User: The site on Sex-regulated protein janus-A from Neoptera mixes charged side chains with exposed aromatic and aliphatic ones. How does a minibinder cover the greasy parts without stranding charges away from water?

Target: MFIKRILNNSFRNLSNLIKMSIDARLDAVPLVEIDSGIFKYVLIKVYGKEDSDGKESQKSIVRGFLRAEWHADIYEEVSTSIRALGLDCECLGGGRIEHKKNEKRIKVYGYSQGYGKADHEEAKKILLTKYRNYEIECSDEGY

Starting binder: LREIIELAREMPMEYVERQRERREERRAERAEQGGGPQGREARREERRERGEPPTDEDEAVARADARDRAEDDKDDEEEFELMLMLPLQAQLQ

Predicted starting complex, target first:
Amino acid sequence: MFIKRILNNSFRNLSNLIKMSIDARLDAVPLVEIDSGIFKYVLIKVYGKEDSDGKESQKSIVRGFLRAEWHADIYEEVSTSIRALGLDCECLGGGRIEHKKNEKRIKVYGYSQGYGKADHEEAKKILLTKYRNYEIECSDEGY
Amino acid sequence: LREIIELAREMPMEYVERQRERREERRAERAEQGGGPQGREARREERRERGEPPTDEDEAVARADARDRAEDDKDDEEEFELMLMLPLQAQLQ
């Protein structure tokens, strides 16, 4: 019962998004989706419609989940959803996030051996759009 | 799920074709800089030549890169199907 309700809500939300223009679909993709705790994250560039000058609308998003064993697991799950909206994307690298929700602290560090190191300062800027009153730290150390 | 399939059919053919071209352009640009899926494959091959065993993460990324390539082939197949539909639409007009 509960799982079926979650899936139905997801399909309803997707149906509404599908009726939108390409750039409206891009705008609707959340900038940040992460868990709490310590987990791998990836930085993903999402592309929208090309304007008359040949410039594509685009934005970078942050994704990271406790359930993911590999950075590629995150990218595969997210890219499947983004391509279902008719949008293109690519992985820009990865790392790890420590999200201490009770302390309102986030640390962005490490790298993906397979995808490479993400730009952690870019990830921090994106995280601040959702976690506005958090202390967010970037480190070049670790993995 | 049926709604997702129906909406994929609603994407304009011009947009889908241009999106594919931009994907290929980005891949070429990344490859020139030693990045992207080609750069990742080159680094995996270099490690193999040094005798380093492949890691589970290397295999996971290789599968993800292969899945991205397969989605490109799927887009080509959808373009071909749309071209088959154009003569039928003209008959109905």
């Amino acid at each position: 019962m509960f799982i079926k309700r979650i899936l139905n809500n997801s399909f309803r939300n997707l149906s509404n998004l599908i009726k939108m223009s390409i750039d409206a679909r891009l705008d609707a993709v959340p900038l940040v989706e992460i868990d709490s705790g310590i987990f791998k994250y990836v930085l993903i560039k999402v592309y929208g419609k090309e304007d008359s000058d040949g410039k594509e609308s685009q934005k970078s998003i942050v994704r990271g989940f406790l359930r993911a064993e590999w950075h590629a697991d995150i990218y595969e799950e997210v890219s499947t959803s983004i391509r279902a909206l008719g949008l293109d994307c690519e992985c820009l690298g990865g790392g790890r996030i420590e999200h201490k929700k009770n302390e309102k602290r986030i640390k962005v560090y490490g790298y993906s051996q397979g995808y490479g190191k993400a730009d952690h300062e870019e990830a921090k800027k994106i995280l601040l759009t959702k976690y506005r009153n958090y202390e967010i730290e970037c480190s070049d150390e670790g993995y | 799920l049926r709604e997702i399939i129906e909406l994929a059919r609603e994407m304009p053919m011009e947009y889908v074709e241009r999106q594919r071209e931009r994907r290929e352009e980005r891949r070429a640009e990344r490859a020139e800089q030693g990045g992207g899926p080609q750069g990742r494959e080159a680094r995996r091959e270099e490690r193999r030549e040094r005798g380093e065993p492949p890691t589970d993460e290397d295999e996971a990324v290789a599968r993800a890169d292969a899945r991205d390539r397969a989605e490109d082939d799927k887009d080509d197949e959808e373009e071909f199907e749309l071209m088959l539909m154009l003569p039928l639409q003209a008959q109905l007009q």

Advisor: It has to match both shape and charge. Structures and outcomes here are all computed predictions, with nothing measured in a lab. Each candidate is made from and compared with the incumbent, the best design so far.

User: What about changing the binder's Thr55 to Ser and Val61 to Glu?

Advisor: Loop residue Thr55 grazes target Gln113, and Val61 in helix 3 rests on target Gly114 and Tyr115. The pair is predicted to weaken binding greatly, leaving no reliable pose. Burying a carboxylate at 61 may be costly, though neither replacement is isolated.

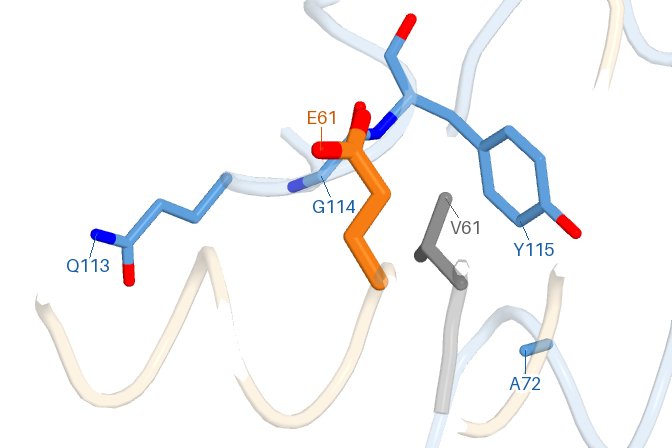
Val61 to Glu overlaid on the incumbent's pose near target Gly114 and Tyr115, with the old side chain gray, the new orange and target residues blue. These views use one predicted model apiece and draw its polar contacts as dashes; only those that persist from model to model count as bonds in the text.

User: Arg63 to Gln with Asp65 to Gln?

Advisor: These helix 3 residues only brush target Glu76 and Tyr115, respectively. Predicted binding weakens sharply, and the binder cannot be placed with confidence. Such light contacts do not explain the loss.

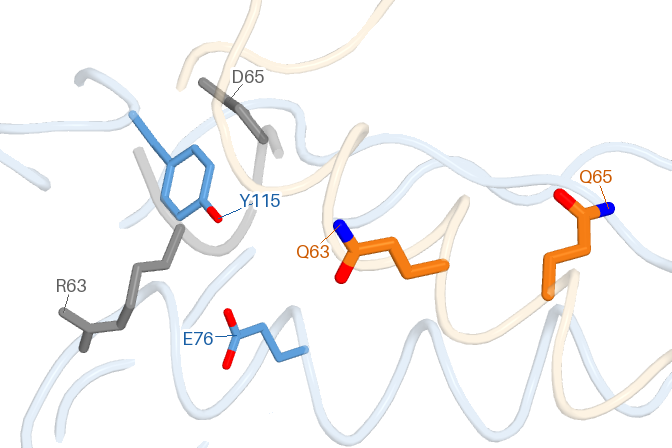
Arg63 to Gln and Asp65 to Gln, overlaid near target Glu76 and Tyr115.

User: Met11 to Ile and Arg67 to Met?

Advisor: Met11 in helix 1 touches target Ile22, while Arg67 in helix 3 forms a salt bridge with target Glu76. This candidate is predicted to bind far more weakly, with no dependable pose. The missing charge or isoleucine's branching could be responsible.

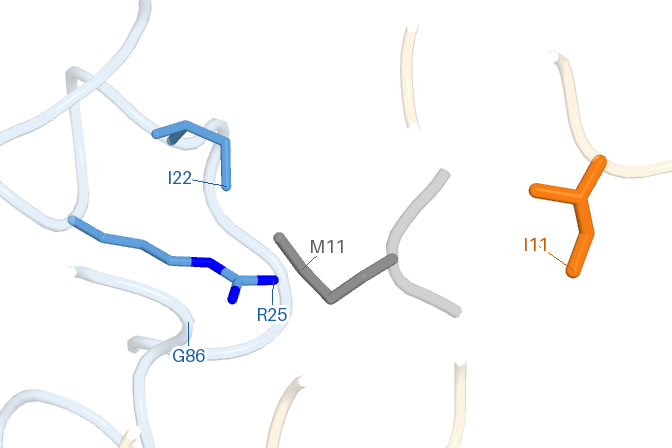
Met11 to Ile, overlaid near target Ile22.

User: Glu57 to Gln alone?

Advisor: Glu57 in helix 3 lies against target Trp70 and Gln113, hydrogen bonding to target His71, Ser112 and the Gln113 backbone. The replacement is predicted to weaken binding severely, and placement becomes uncertain. Glutamine is similar in size, so this site probably needs the carboxylate's charge or its two acceptor oxygens.

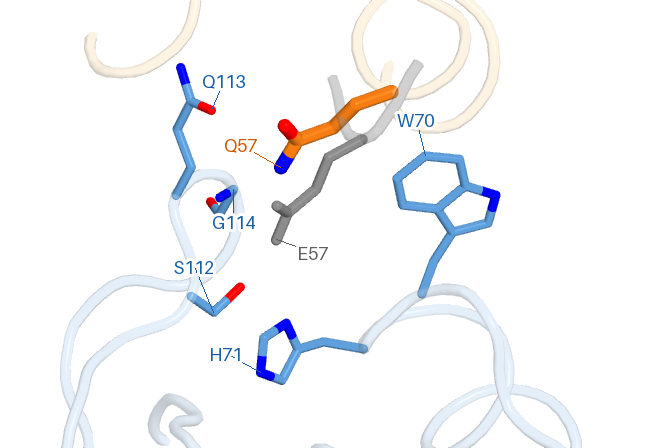
Glu57 to Gln, overlaid near target His71, Ser112 and Gln113.

User: Ile4 to Lys, Glu57 to Asp and Arg63 to Lys?

Advisor: Ile4 in helix 1 meets target Leu14, Glu57 holds that network, and Arg63 skims target Glu76. Much weaker binding is predicted, without a credible pose. Aspartate may be too short, but its companions cloud that inference.

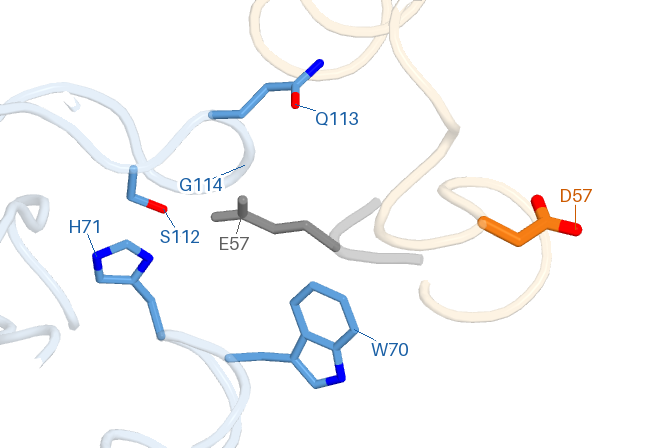
Glu57 to Asp, overlaid near target His71 and Ser112.

User: Ala64 to Leu and Arg67 to Asp?

Advisor: Both contact target Glu76 from helix 3, Ala64 through packing and a backbone hydrogen bond, Arg67 through its salt bridge. Modelled binding weakens drastically, and no clear pose emerges. Aspartate plausibly repels that glutamate, while leucine's share is unknown.

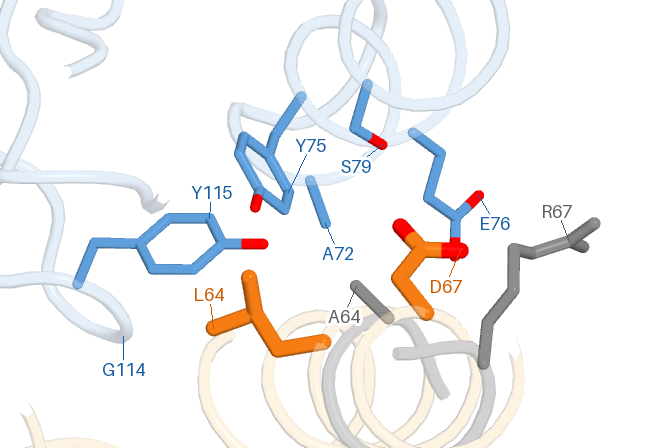
Ala64 to Leu and Arg67 to Asp, overlaid near target Tyr75 and Glu76.

User: Gln91 to Val?

Advisor: Gln91, near the end of helix 3, has no steady partner. Valine is predicted to strengthen binding, making this the incumbent. It nestles against target Ile3, Ile6 and Leu7, probably burying nonpolar surface. The pose shifts, bringing binder Ile4, Ala8 and Met11 onto the same target helix, while binder Tyr15 leaves target Ile22.

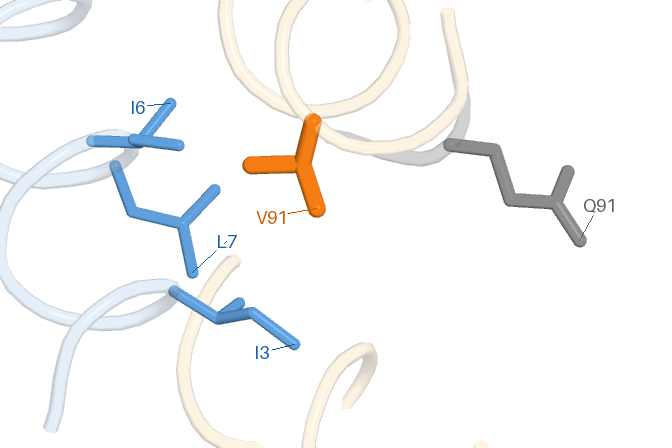
Gln91 to Val by target Ile3, Ile6 and Leu7, with the old binder overlaid on the new pose.

User: Ala64 to Met?

Advisor: Ala64 sits against target Glu76. Predicted binding is essentially unchanged, so alanine stays. Methionine also reaches target Tyr75, but contacts traded elsewhere may offset that.

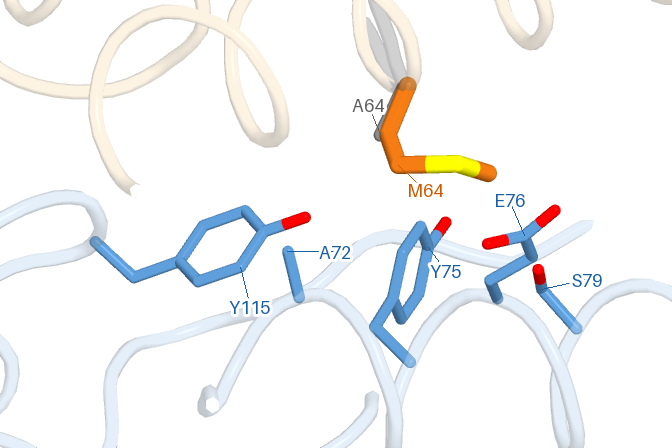
Ala64 to Met beside target Tyr75 and Glu76.

User: Gln19 to Asn and Arg22 to Gly?

Advisor: In helix 1, Gln19 grazes target Lys49 and Glu50, while Arg22 touches target Glu50 and pairs with target Glu56. The replacements are predicted to weaken binding. Asn19 keeps the faint contacts and Gly22 has none, suggesting a cost from the lost salt bridge or a floppier helix.

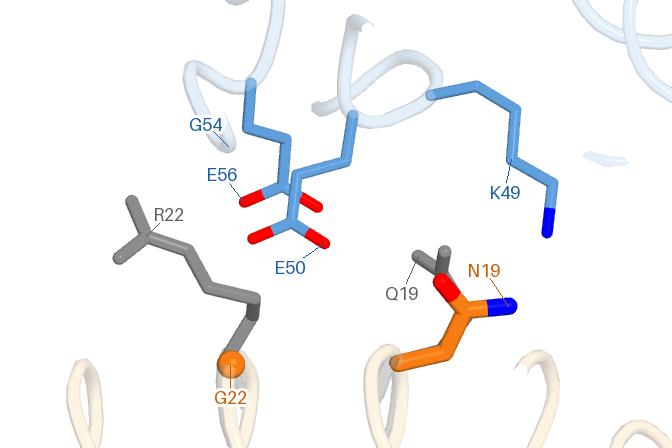
Gln19 to Asn and Arg22 to Gly near target Lys49, Glu50 and Glu56.

User: Ala64 to Val, Asp68 to Glu and Ala90 to Met?

Advisor: Along helix 3, Ala64 touches target Glu76, Asp68 hydrogen bonds to target Tyr75 and pairs with target Arg83, and Ala90 brushes target Ile6 and Ser10. Stronger binding is predicted, and all three carry forward. Val64 covers target Tyr75 and Glu76, Glu68 keeps the hydrogen bond but loses the salt bridge, and Met90 has no steady contact.

The pose shifts again, returning binder Tyr15 to target Ile22 and undoing the recent gains at binder positions 4, 8 and 11. Valine's packing may help, but no replacement can be credited alone.

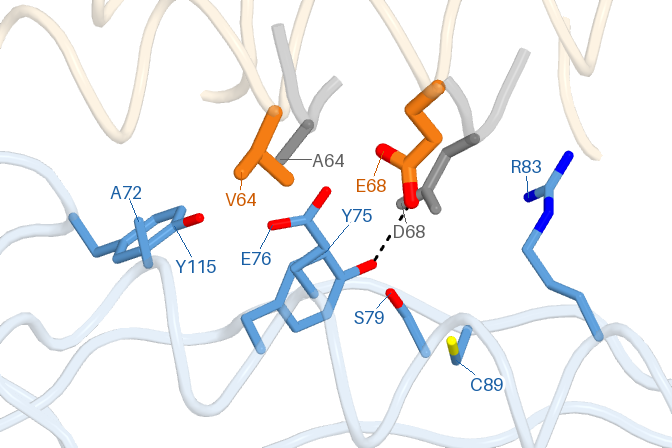
Ala64 to Val and Asp68 to Glu near target Tyr75, Glu76 and Arg83.

User: Gln33 to Asn?

Advisor: Gln33 in helix 1 makes no lasting target contact. Shortening it is predicted to weaken binding. Asn33 makes none either, so contacts offer no explanation, although asparagine generally suits helices less well.

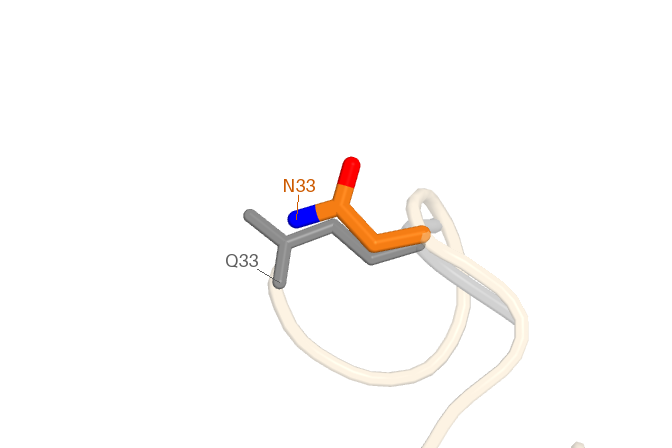
Gln33 to Asn, with no target residue close enough to draw.

User: Leu7 to Tyr, Tyr15 to His and Gln19 to Asn?

Advisor: In binder helix 1, Leu7 meets target Phe11, Tyr15 meets target Ile22 and Lys49, and Gln19 meets target Asp88. Tyr15 and Gln19 also hydrogen bond to the target's Gly86 backbone. Binding is predicted to weaken greatly. None of the new residues holds a steady contact, so the losses probably add up.

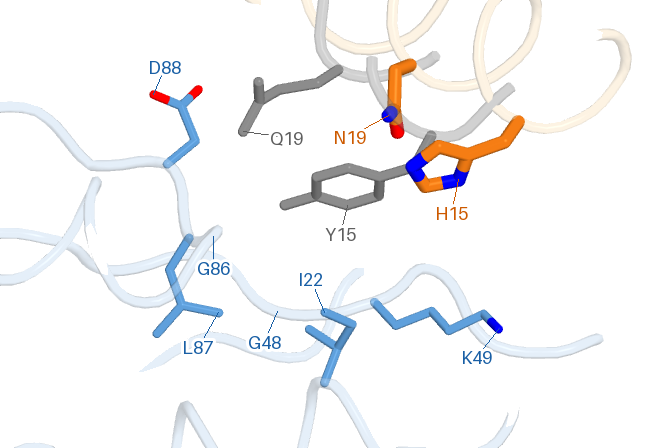
Tyr15 to His and Gln19 to Asn near target Ile22, Gly86 and Asp88.

User: Val61 to Tyr and Glu68 to Trp?

Advisor: Val61 lies on target Gly114 and Tyr115, and Glu68 hydrogen bonds to target Tyr75. The prediction is far weaker binding, with no trustworthy pose. Two large rings may crowd this face.

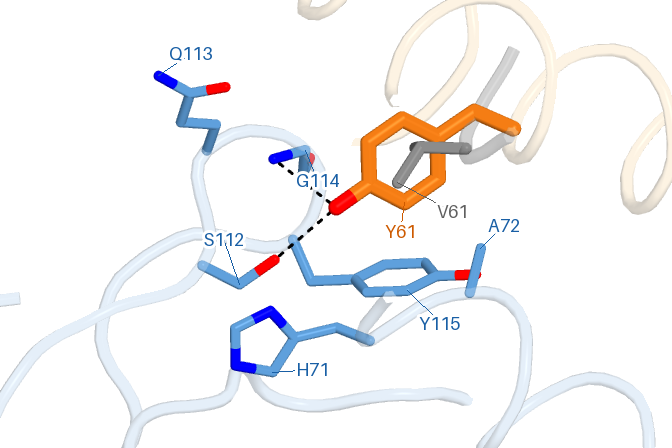
Val61 to Tyr near target Gly114 and Tyr115.

User: Val61 to Ala?

Advisor: This trims the same contact with target Gly114 and Tyr115, and is predicted to weaken binding. Alanine still touches both but presumably fills the space less fully.

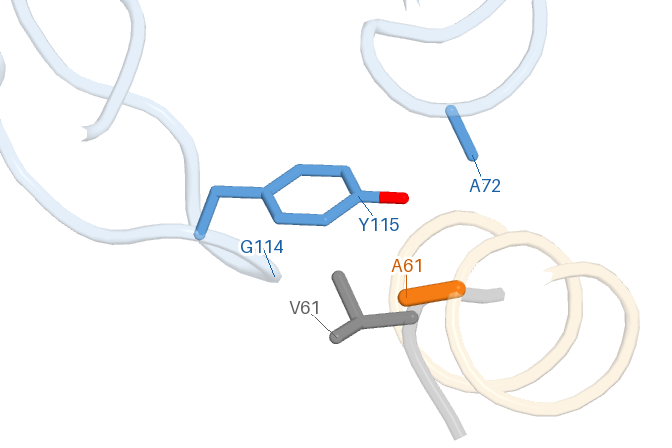
Val61 to Ala near target Ala72, Gly114 and Tyr115.

User: Tyr15 to Gln, Arg26 to Ile and Arg47 to Asn?

Advisor: Tyr15 contacts target Ile22, Lys49 and Gly86. Arg26 in helix 1 leans on target Tyr47 and bridges target Glu56 and Asp88, while Arg47 in helix 2 grazes target Gln113. Computed binding weakens steeply, leaving the pose unresolved. Losing the ring and both salt bridges could each contribute.

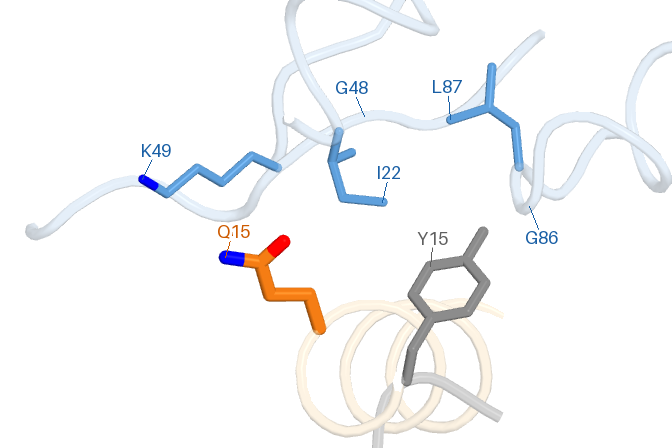
Tyr15 to Gln near target Ile22, Lys49 and Gly86.

User: Arg26 to Met alone?

Advisor: Here only the partner of target Tyr47, Glu56 and Asp88 changes. That is predicted to weaken binding greatly. In a shifted pose, methionine retains the tyrosine contact but neither salt bridge, which points to arginine's charge as the important feature.

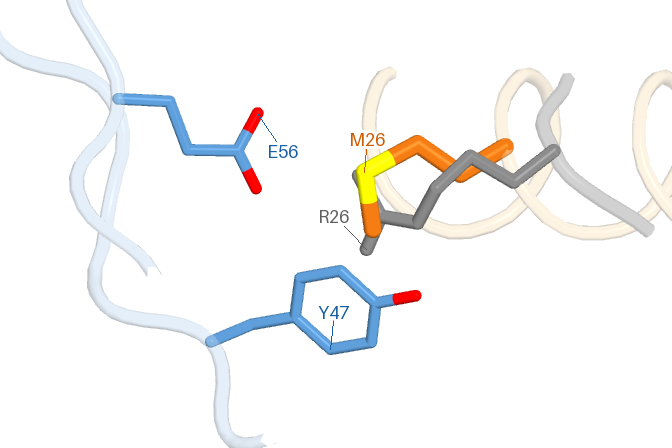
Arg26 to Met by target Tyr47 and Glu56, with the old binder overlaid on the new pose.

User: Tyr15 to Arg, Arg22 to Lys and Arg26 to Thr?

Advisor: Tyr15 and Arg26 have the partners just described, and Arg22 pairs with target Glu50 and Glu56 and hydrogen bonds to the target's Gly48 backbone. Predicted binding is much weaker, with no convincing placement. Removing Arg26 might suffice, given the methionine result.

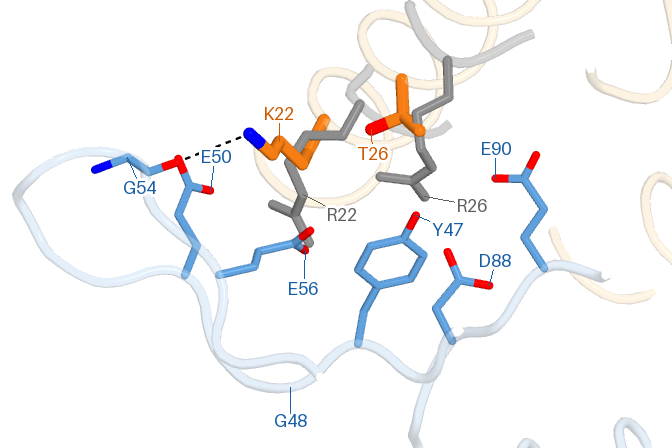
Arg22 to Lys and Arg26 to Thr near target Glu50, Glu56 and Asp88.

User: Arg23 to Lys?

Advisor: Arg23 in helix 1 forms a salt bridge with target Asp88, close to the like charge of target Arg83. Lysine is predicted to weaken binding. The pose shifts, and Lys23 stays near both but loses the bridge, perhaps through its shorter reach.

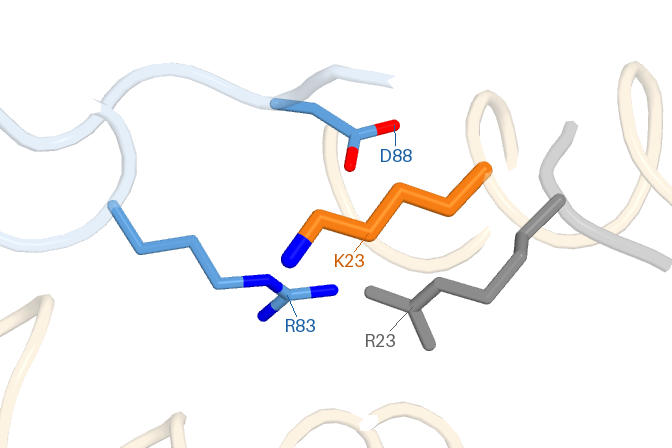
Arg23 to Lys near target Arg83 and Asp88.

User: Arg30 to Ser and Pro87 to Leu?

Advisor: Arg30 in helix 1 pairs with target Glu90, and Pro87 in helix 3 has no steady partner. This candidate is predicted to strengthen binding and becomes the incumbent. Ser30 hydrogen bonds to target Glu90, and Leu87 covers target Leu7, Ser10 and Phe11. As the pose shifts, binder Ala8 and Met11 regain that target helix, and binder Tyr15 trades its partners for target Phe11. Added burial and removal of a helix-distorting proline are plausible reasons, though neither replacement is isolated.

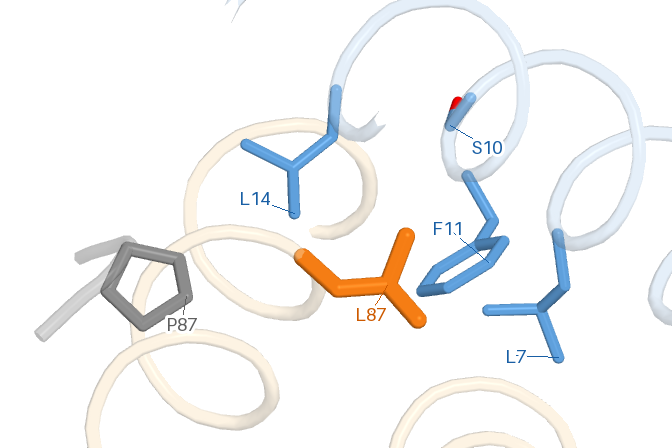
Pro87 to Leu by target Leu7, Ser10 and Phe11, with the old binder overlaid on the new pose.

User: Which design is best overall?

Advisor: The incumbent with Ser30, Val64, Glu68, Leu87, Met90 and Val91, predicted to bind far more strongly than the start: LREIIELAREMPMEYVERQRERREERRAESAEQGGGPQGREARREERRERGEPPTDEDEAVARVDARERAEDDKDDEEEFELMLMLLLQMVLQ

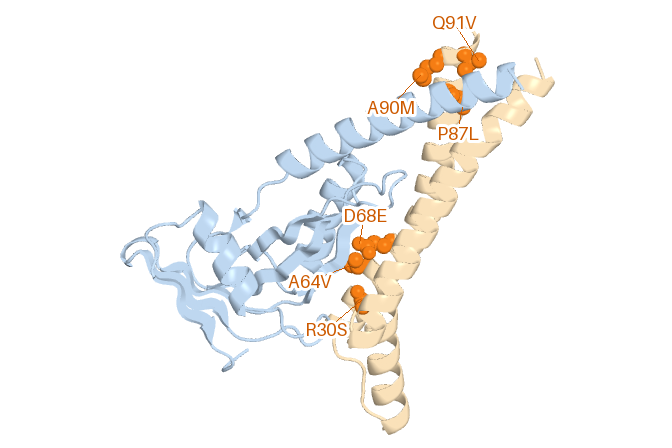
The final complex, with the target pale blue, the binder pale orange and changed side chains as orange spheres.

User: What does this target want from a binder?

Advisor: The predictions favor charged anchors beside fitted nonpolar packing. Single replacements support Glu57 for target His71 and Ser112, Arg26 for target Glu56 and Asp88, Val61 on target Gly114 and Tyr115, and Val91 on the target's N-terminal helix. They also favor keeping Arg23 and Gln33 over their shorter relatives.

Grouped replacements give less certain support to binder Tyr15, Arg22 facing the target's acids, Arg63 and Arg67 by target Glu76, Val64 and Glu68 on target Tyr75, and Leu87 and Met90 along the target's N-terminal helix. The predictions argue against neutralizing the anchors or shrinking Val61 and, more tentatively, against charge or bulk at 61 and an acid at 67.